The starting design was an 85-residue helical minibinder set against a largely helical face of its target, a DUF1652 domain-containing protein from Pseudomonas.

Target sequence: MISFLELRHILETSFLPTCCICEVDVNQILTIRLISPTTHEVELTVTGIDAQSLTSSRAMARLVMEIKEEARSQASQPVKPYQRKIT

Starting binder sequence: PSEEEEEEMDREVEEVYKEIAKNPEYAKEFEERLEEVPEKLREYVLFALAANYYDVKNGEGYSPEEAVEFVLEALRLLVERLKKQ

This is the structural model for those sequences.
């Protein structure tokens, strides 16, 4: 329904201020890379996203929420949470 | 998405609208920029802007007004990108 170019612009906006690079291949598989605006390092790469599954605004919003949750989980890697008591 | 996730998404957008409405000049600009977004994309854009609002407020310590200003800048940028295809 919406074009990949339109989807890319919206996805890249969704992660601001984190830089987001969204690429699609010939099979309509998306790769999303999140890059820290301060360190310029790739914080997360998500591959294998079927662009055709993003058929609604809510499907896109869910994807964005899931990627942000994964990015937060990655950011806590190798640092132990000192005050976490919940599983 | 589950019904709970959909309700949360809707509440997030509603909260952004409420915060924007506190400043008539921001509200006017927000509606003007949204009118420049093709109707088929508007809900996509609203969810993206709500995500931005909460990221900067919760993650970067922005005040509600600063978060609204960030949202308006993100919307301006998005509109510009959509026009430059």
């Amino acid at each position: 329904m919406i074009s990949f170019l339109e989807l890319r612009h919206i996805l890249e906006t969704s992660f601001l201020p984190t830089c987001c690079i969204c690429e699609v291949d010939v099979n309509q598989i998306l790769t999303i890379r999140l890059i820290s605006p301060t360190t310029h390092e790739v914080e997360l790469t998500v591959t294998g996203i079927d662009a055709q599954s993003l058929t609604s605004s809510r499907a896109m919003a869910r994807l964005v929420m899931e990627i942000k949750e994964e990015a937060r989980s990655q950011a806590s890697q190798p640092v132990k949470p000192y005050q976490r008591k919940i599983t | 998405p589950s019904e709970e996730e959909e309700e949360e998404m809707d509440r997030e957008v509603e909260e952004v609208y409420k915060e924007i409405a506190k400043n008539p000049e921001y509200a006017k600009e927000f509606e003007e920029r949204l009118e420049e977004v093709p109707e088929k994309l508007r809900e996509y854009v609203l969810f993206a802007l709500a995500a931005n609002y909460y990221d900067v407020k919760n993650g970067e310590g922005y005040s509600p007004e600063e978060a609204v200003e960030f949202v308006l800048e993100a919307l301006r940028l998005l509109v510009e990108r959509l026009k430059k295809q």

The binder's third helix formed the middle of the interface, with Tyr44 lying among target Ile2, Ile10 and Met60, and Phe47 against target Ser57, Arg58 and Ala61. Its first helix presented acidic side chains to target Arg58 and Arg62, while its fourth covered target His9, Leu16 and Pro17. All structures were computer models, and the effects on binding were predicted by scoring them, not measured.

## Candidate 1: Glu6→Arg

Binder Glu6 rested against target Arg58 and made a backbone hydrogen bond to it. With arginine in its place, the design was about level with the start by the score, and the edit was dropped. Arg6 kept both contacts despite bringing like charges together, suggesting that neither depended on an acid.

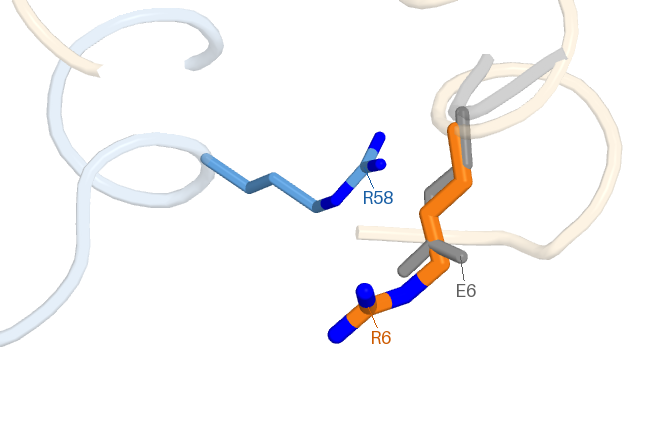
Glu6→Arg is shown beside target Arg58, with the old side chain gray, the new one orange and target residues blue. In every panel, a dashed line is a polar contact in that particular model; the text goes by what most predictions agree on, which may be fewer bonds.

## Candidate 2: Phe47→Val

Valine replaced the binder ring that spanned target Ser57, Arg58 and Ala61. This candidate was predicted to bind worse than the start. Val47 touched target Met60 and Ala61 but no longer reached Ser57 or Arg58, so it was probably too small to cover the patch.

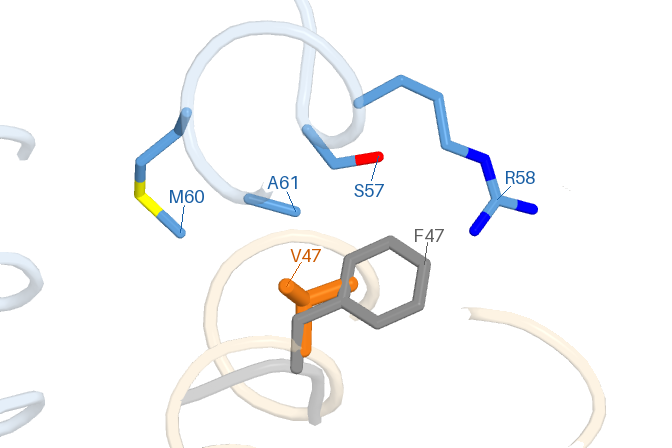
Phe47→Val is shown with target Ser57, Arg58, Met60 and Ala61.

## Candidate 3: Asp10→Gln

Binder Asp10, which formed a salt bridge with target Arg58, became glutamine. By the model, the result was less likely to bind than the start. The neutral Gln10 found no lasting partner, and losing the charge pair apparently outweighed gains elsewhere, including a salt bridge from binder Arg81 to target Glu12.

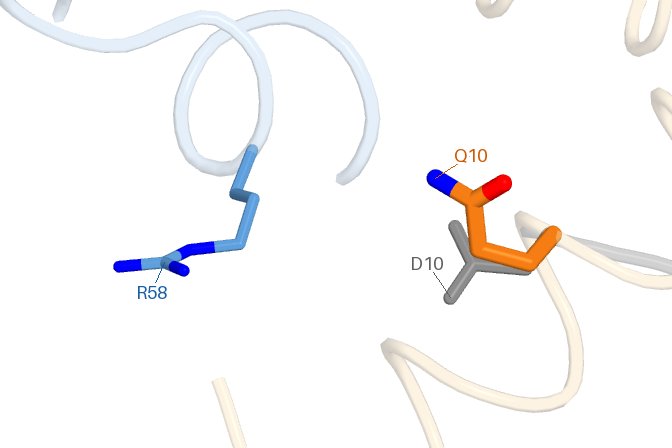
Asp10→Gln is shown with target Arg58.

## Candidate 4: Glu5→Tyr, Lys40→Arg and Ala51→Ser

Before these edits, binder Glu5 paired with target Arg62, Lys40 touched target Ile2 and paired with target Glu6, and Ala51 grazed target Ser14 and Lys68. The combination was superior by the score and became the running best.

Tyr5 lay against target Met65 and Glu66. Arg40 kept the salt bridge and hydrogen-bonded to the backbone of target Met1, while Ser51 hydrogen-bonded to target Lys68. Binder Glu6 also gained a salt bridge to target Arg58. Either packing or polar contacts may have helped, but no single edit could be credited.

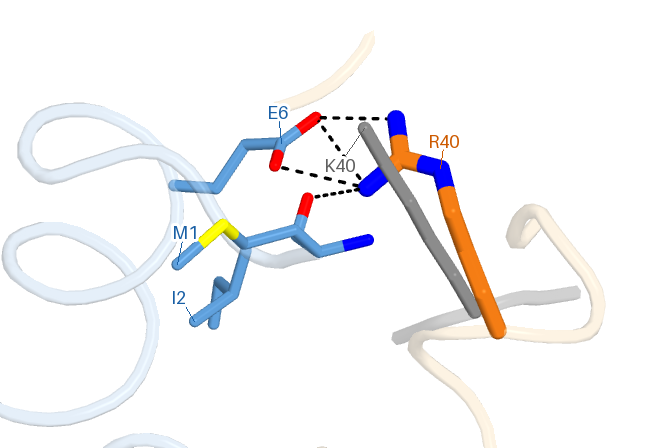
Lys40→Arg is shown with target Met1, Ile2 and Glu6.

## Candidate 5: Tyr44→Trp

Binder Tyr44 nestled among target Ile2, Ile10, Ser56, Ser57 and Met60, and hydrogen-bonded to the backbone of Thr55 and Ser56. Tryptophan left predicted binding about the same and was not kept. The larger ring reached target Leu7 but gave up Ile10 and the hydrogen bonds, perhaps an even trade.

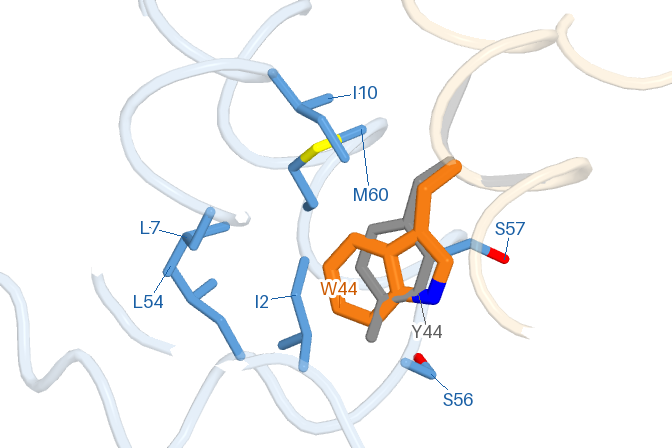
Tyr44→Trp is shown amid target residues including Ile2, Leu7, Ile10 and Met60.

## Candidate 6: Tyr44→Phe

This edit removed the same tyrosine's hydroxyl, its link to the target backbone. The score scarcely separated the candidate from the running best, so tyrosine stayed. Phe44 preserved the packing without the hydrogen bonds, implying that the aromatic ring mattered more than the hydroxyl.

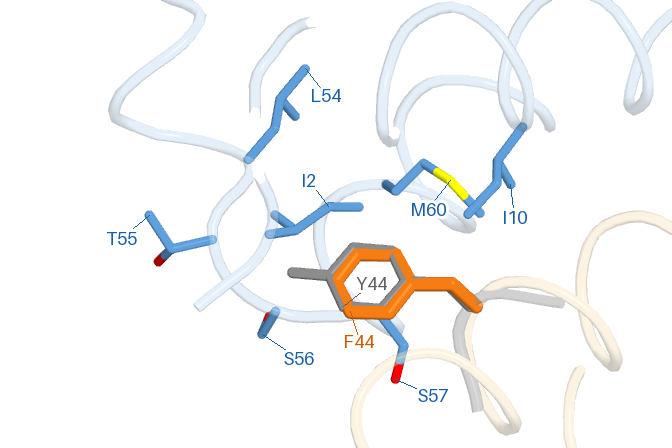
Tyr44→Phe is shown amid target residues including Ile2, Ile10, Thr55, Ser56 and Met60.

## Candidate 7: Glu12→Ile

Isoleucine replaced binder Glu12, which only brushed target Met65. By the model, binding was about as likely as before, and the running best stood. Ile12 made no persistent contact, so the position was probably too peripheral for a hydrophobic group to help.

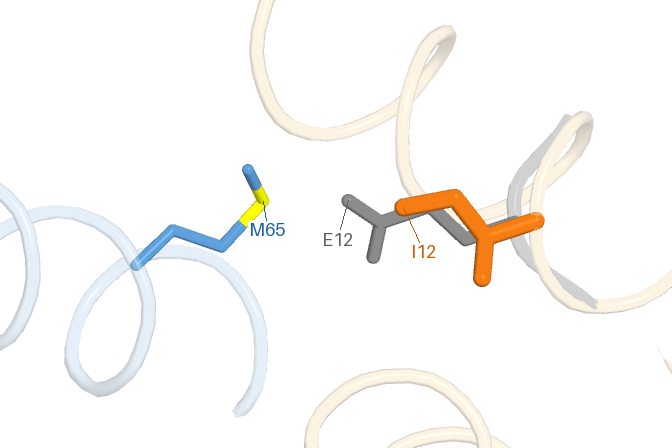
Glu12→Ile is shown with target Met65.

## Candidate 8: Asn52→Ala

Binder Asn52 hydrogen-bonded to the backbone of target Thr13, Ser14 and Leu16. Trimming it to alanine gave a design predicted to bind better, which became the running best. Ala52 itself made little contact, but binder Ala48, Ser51 and Glu60 now met target Thr13, Ser14 and Pro17, respectively. The smaller residue may have let the surfaces settle together while avoiding the cost of stripping water from an amide.

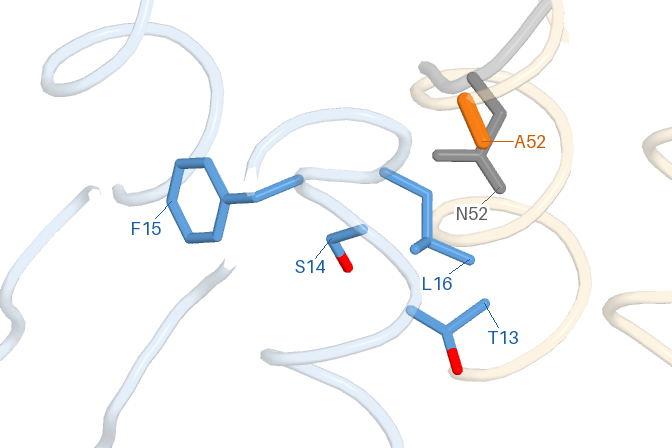
Asn52→Ala is shown with target Thr13, Ser14, Phe15 and Leu16.

## Candidate 9: Glu6→Asp

Binder Glu6, now touching and salt-bridged to target Arg58, was shortened by one carbon. The edit proved superior by the score and was carried forward. Asp6 stayed against Arg58, made a backbone hydrogen bond to it and formed a salt bridge with target Arg62. Since arginine had earlier been tolerated here, the gain probably reflected the placement of the acid more than charge alone.

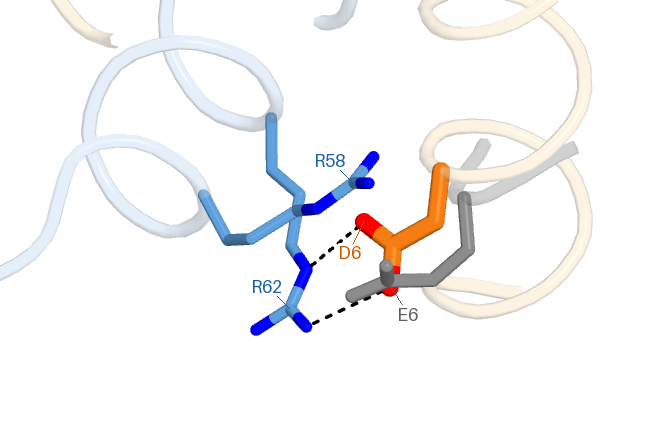
Glu6→Asp is shown with target Arg58 and Arg62.

## Candidate 10: Leu49→Lys

Lysine replaced binder Leu49, which had only a glancing contact with target Thr13. The candidate was predicted to bind far worse than the running best. Lys49 hydrogen-bonded to target Thr13, Ser14 and the backbone of Ile10, but binder Ala48 lost its packing against Thr13 and Ser14. Partly burying a charge likely cost more than the new bonds repaid.

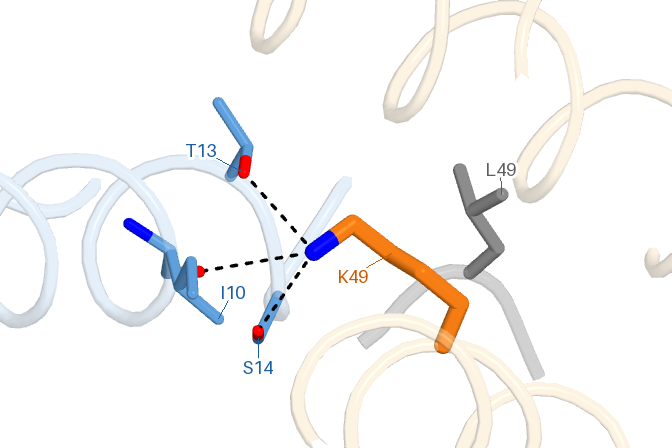
Leu49→Lys is shown with target Ile10, Thr13 and Ser14.

## Candidate 11: Asp6→Gln

Binder Asp6, which engaged both target Arg58 and Arg62, became a longer, neutral amide. By the score, this was inferior to the running best. Gln6 touched and hydrogen-bonded to Arg58 but lacked the salt bridge to Arg62, supporting that bridge as the likely source of aspartate's advantage.

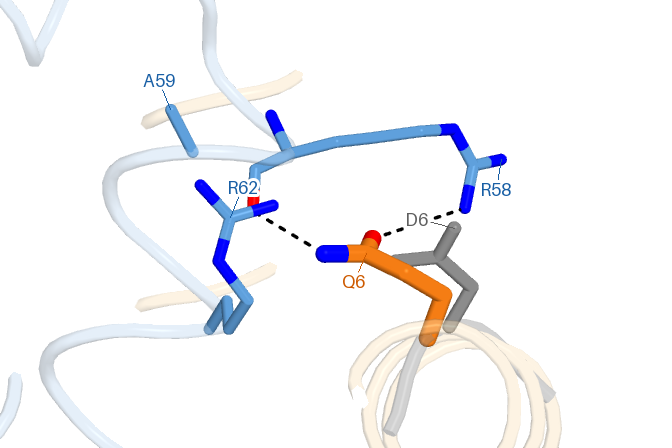
Asp6→Gln is shown with target Arg58, Ala59 and Arg62.

## Candidate 12: Ser51→Ala

Binder Ser51 now sat against target Ser14 and made a backbone hydrogen bond to target Lys68. Restoring alanine made no appreciable difference to predicted binding, and serine remained. Ala51 held the same contacts, so the hydroxyl seemed dispensable at this stage.

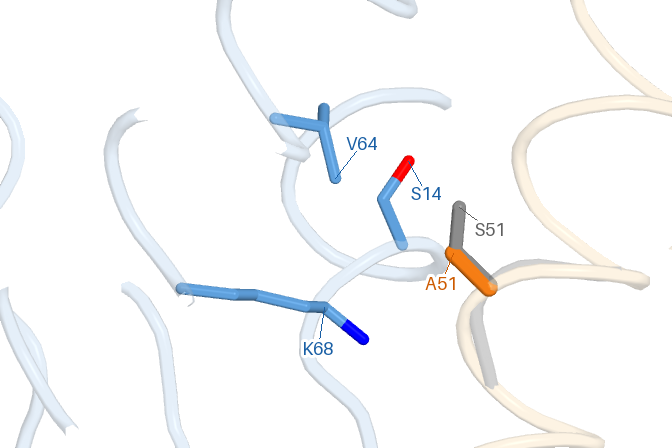
Ser51→Ala is shown with target Ser14, Val64 and Lys68.

## Candidate 13: Val56→Ile

Binder Val56, resting on target Pro17, was enlarged to isoleucine. The candidate roughly tied the running best by the score and was set aside. Ile56 only skimmed target Leu16 and Pro17, and its extra carbon apparently found nothing to fill.

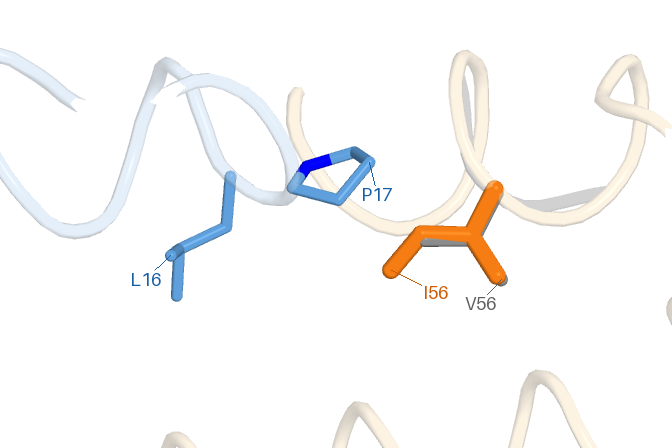
Val56→Ile is shown with target Leu16 and Pro17.

## Candidate 14: Glu8→Gln

Glutamine removed the charge of binder Glu8, which leaned on target Met65. Predicted binding was essentially unchanged, so glutamate stayed. Gln8 made the same contact, which presumably relied on shape more than charge.

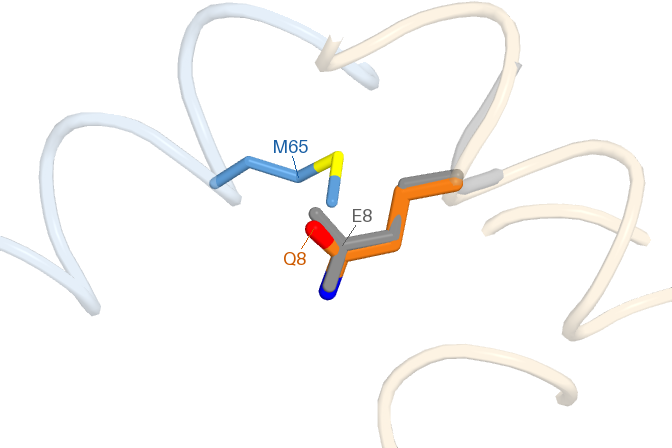
Glu8→Gln is shown with target Met65.

## Candidate 15: Asp6→Tyr, Ala48→Asn and Leu49→His

In the running best, Asp6 engaged target Arg58 and Arg62, Ala48 fitted against target Ile10, Thr13 and Ser14, and Leu49 grazed Thr13. Together, the edits made binding far less likely, by the model.

Tyr6 kept only the packing on target Arg58, Asn48 met target Ile10, Met60 and Ala61, and His49 touched and hydrogen-bonded to target Thr13. The lost salt bridge and the polar groups crowded into a largely hydrophobic region were both plausible causes, but their effects could not be separated.

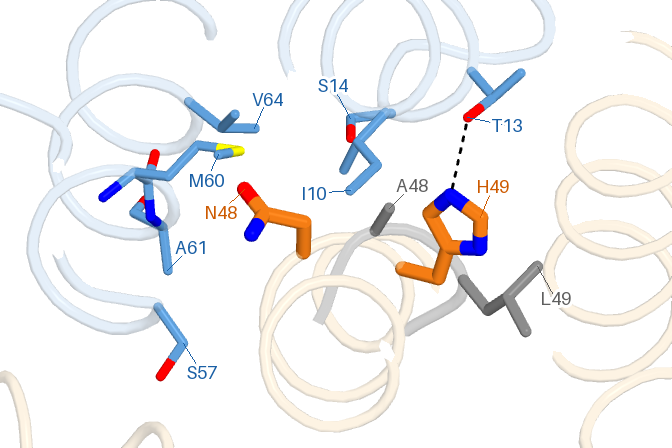
Ala48→Asn and Leu49→His are shown amid target residues including Ile10, Thr13, Ser14, Met60 and Ala61.

## Candidate 16: Asp10→His, Leu49→Ile and Arg81→Gln

Binder Asp10 paired with target Arg58, Leu49 lay at the edge of target Thr13, and Arg81 rested on target His9. The edited design was predicted to bind worse than the running best. Ile49 and Gln81 made much the same contacts as their predecessors, whereas His10 had no stable partner and binder Asp6 also lost hold of Arg58. This echoed Asp10→Gln, though the other edits may have contributed.

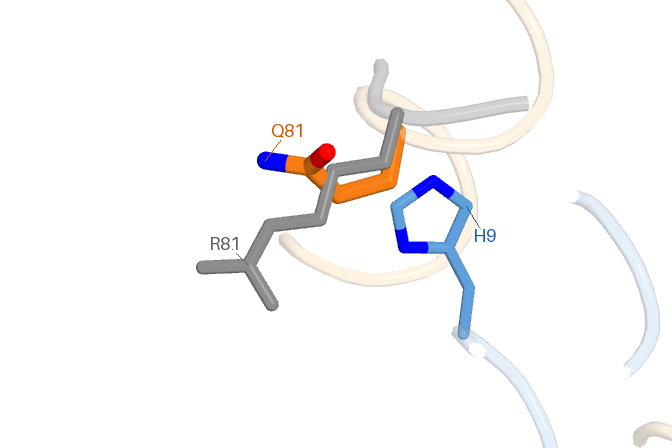
Arg81→Gln is shown with target His9.

## The final design and what the target favored

Candidate 9 was the overall best, far superior to the start by the score, with a confidently modelled interface. It carried Glu5→Tyr, Glu6→Asp, Lys40→Arg, Ala51→Ser and Asn52→Ala.

Final binder sequence: PSEEYDEEMDREVEEVYKEIAKNPEYAKEFEERLEEVPERLREYVLFALASAYYDVKNGEGYSPEEAVEFVLEALRLLVERLKKQ

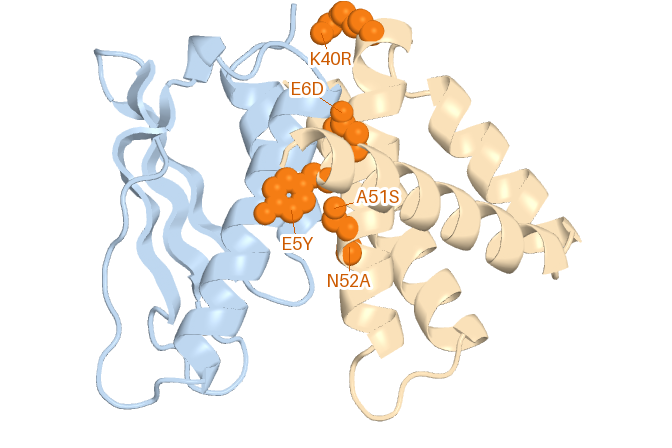
The final complex is shown with the target pale blue, the binder pale orange and the side chains that differ from the start as orange spheres.

The predictions favored short acids at binder positions 6 and 10, paired with target Arg62 and Arg58, respectively. In the middle of the interface, they favored phenylalanine over valine at 47 and accepted every aromatic ring tried at 44. Near target Thr13 to Leu16, small side chains suited the binder: alanine at 52, serine or alanine at 51, and probably alanine at 48. Binder Tyr5 against target Met65 and Arg40 beside target Glu6 belonged to a favorable combination, though neither was tested alone. The edits at binder positions 8, 12 and 56 mattered little.

The changes to avoid, by the model, were removing the acids at 6 and 10, shrinking Phe47, and putting a charge such as lysine in place of Leu49. Close packing and well-placed salt bridges were better guides to predicted binding than added hydrogen bonds.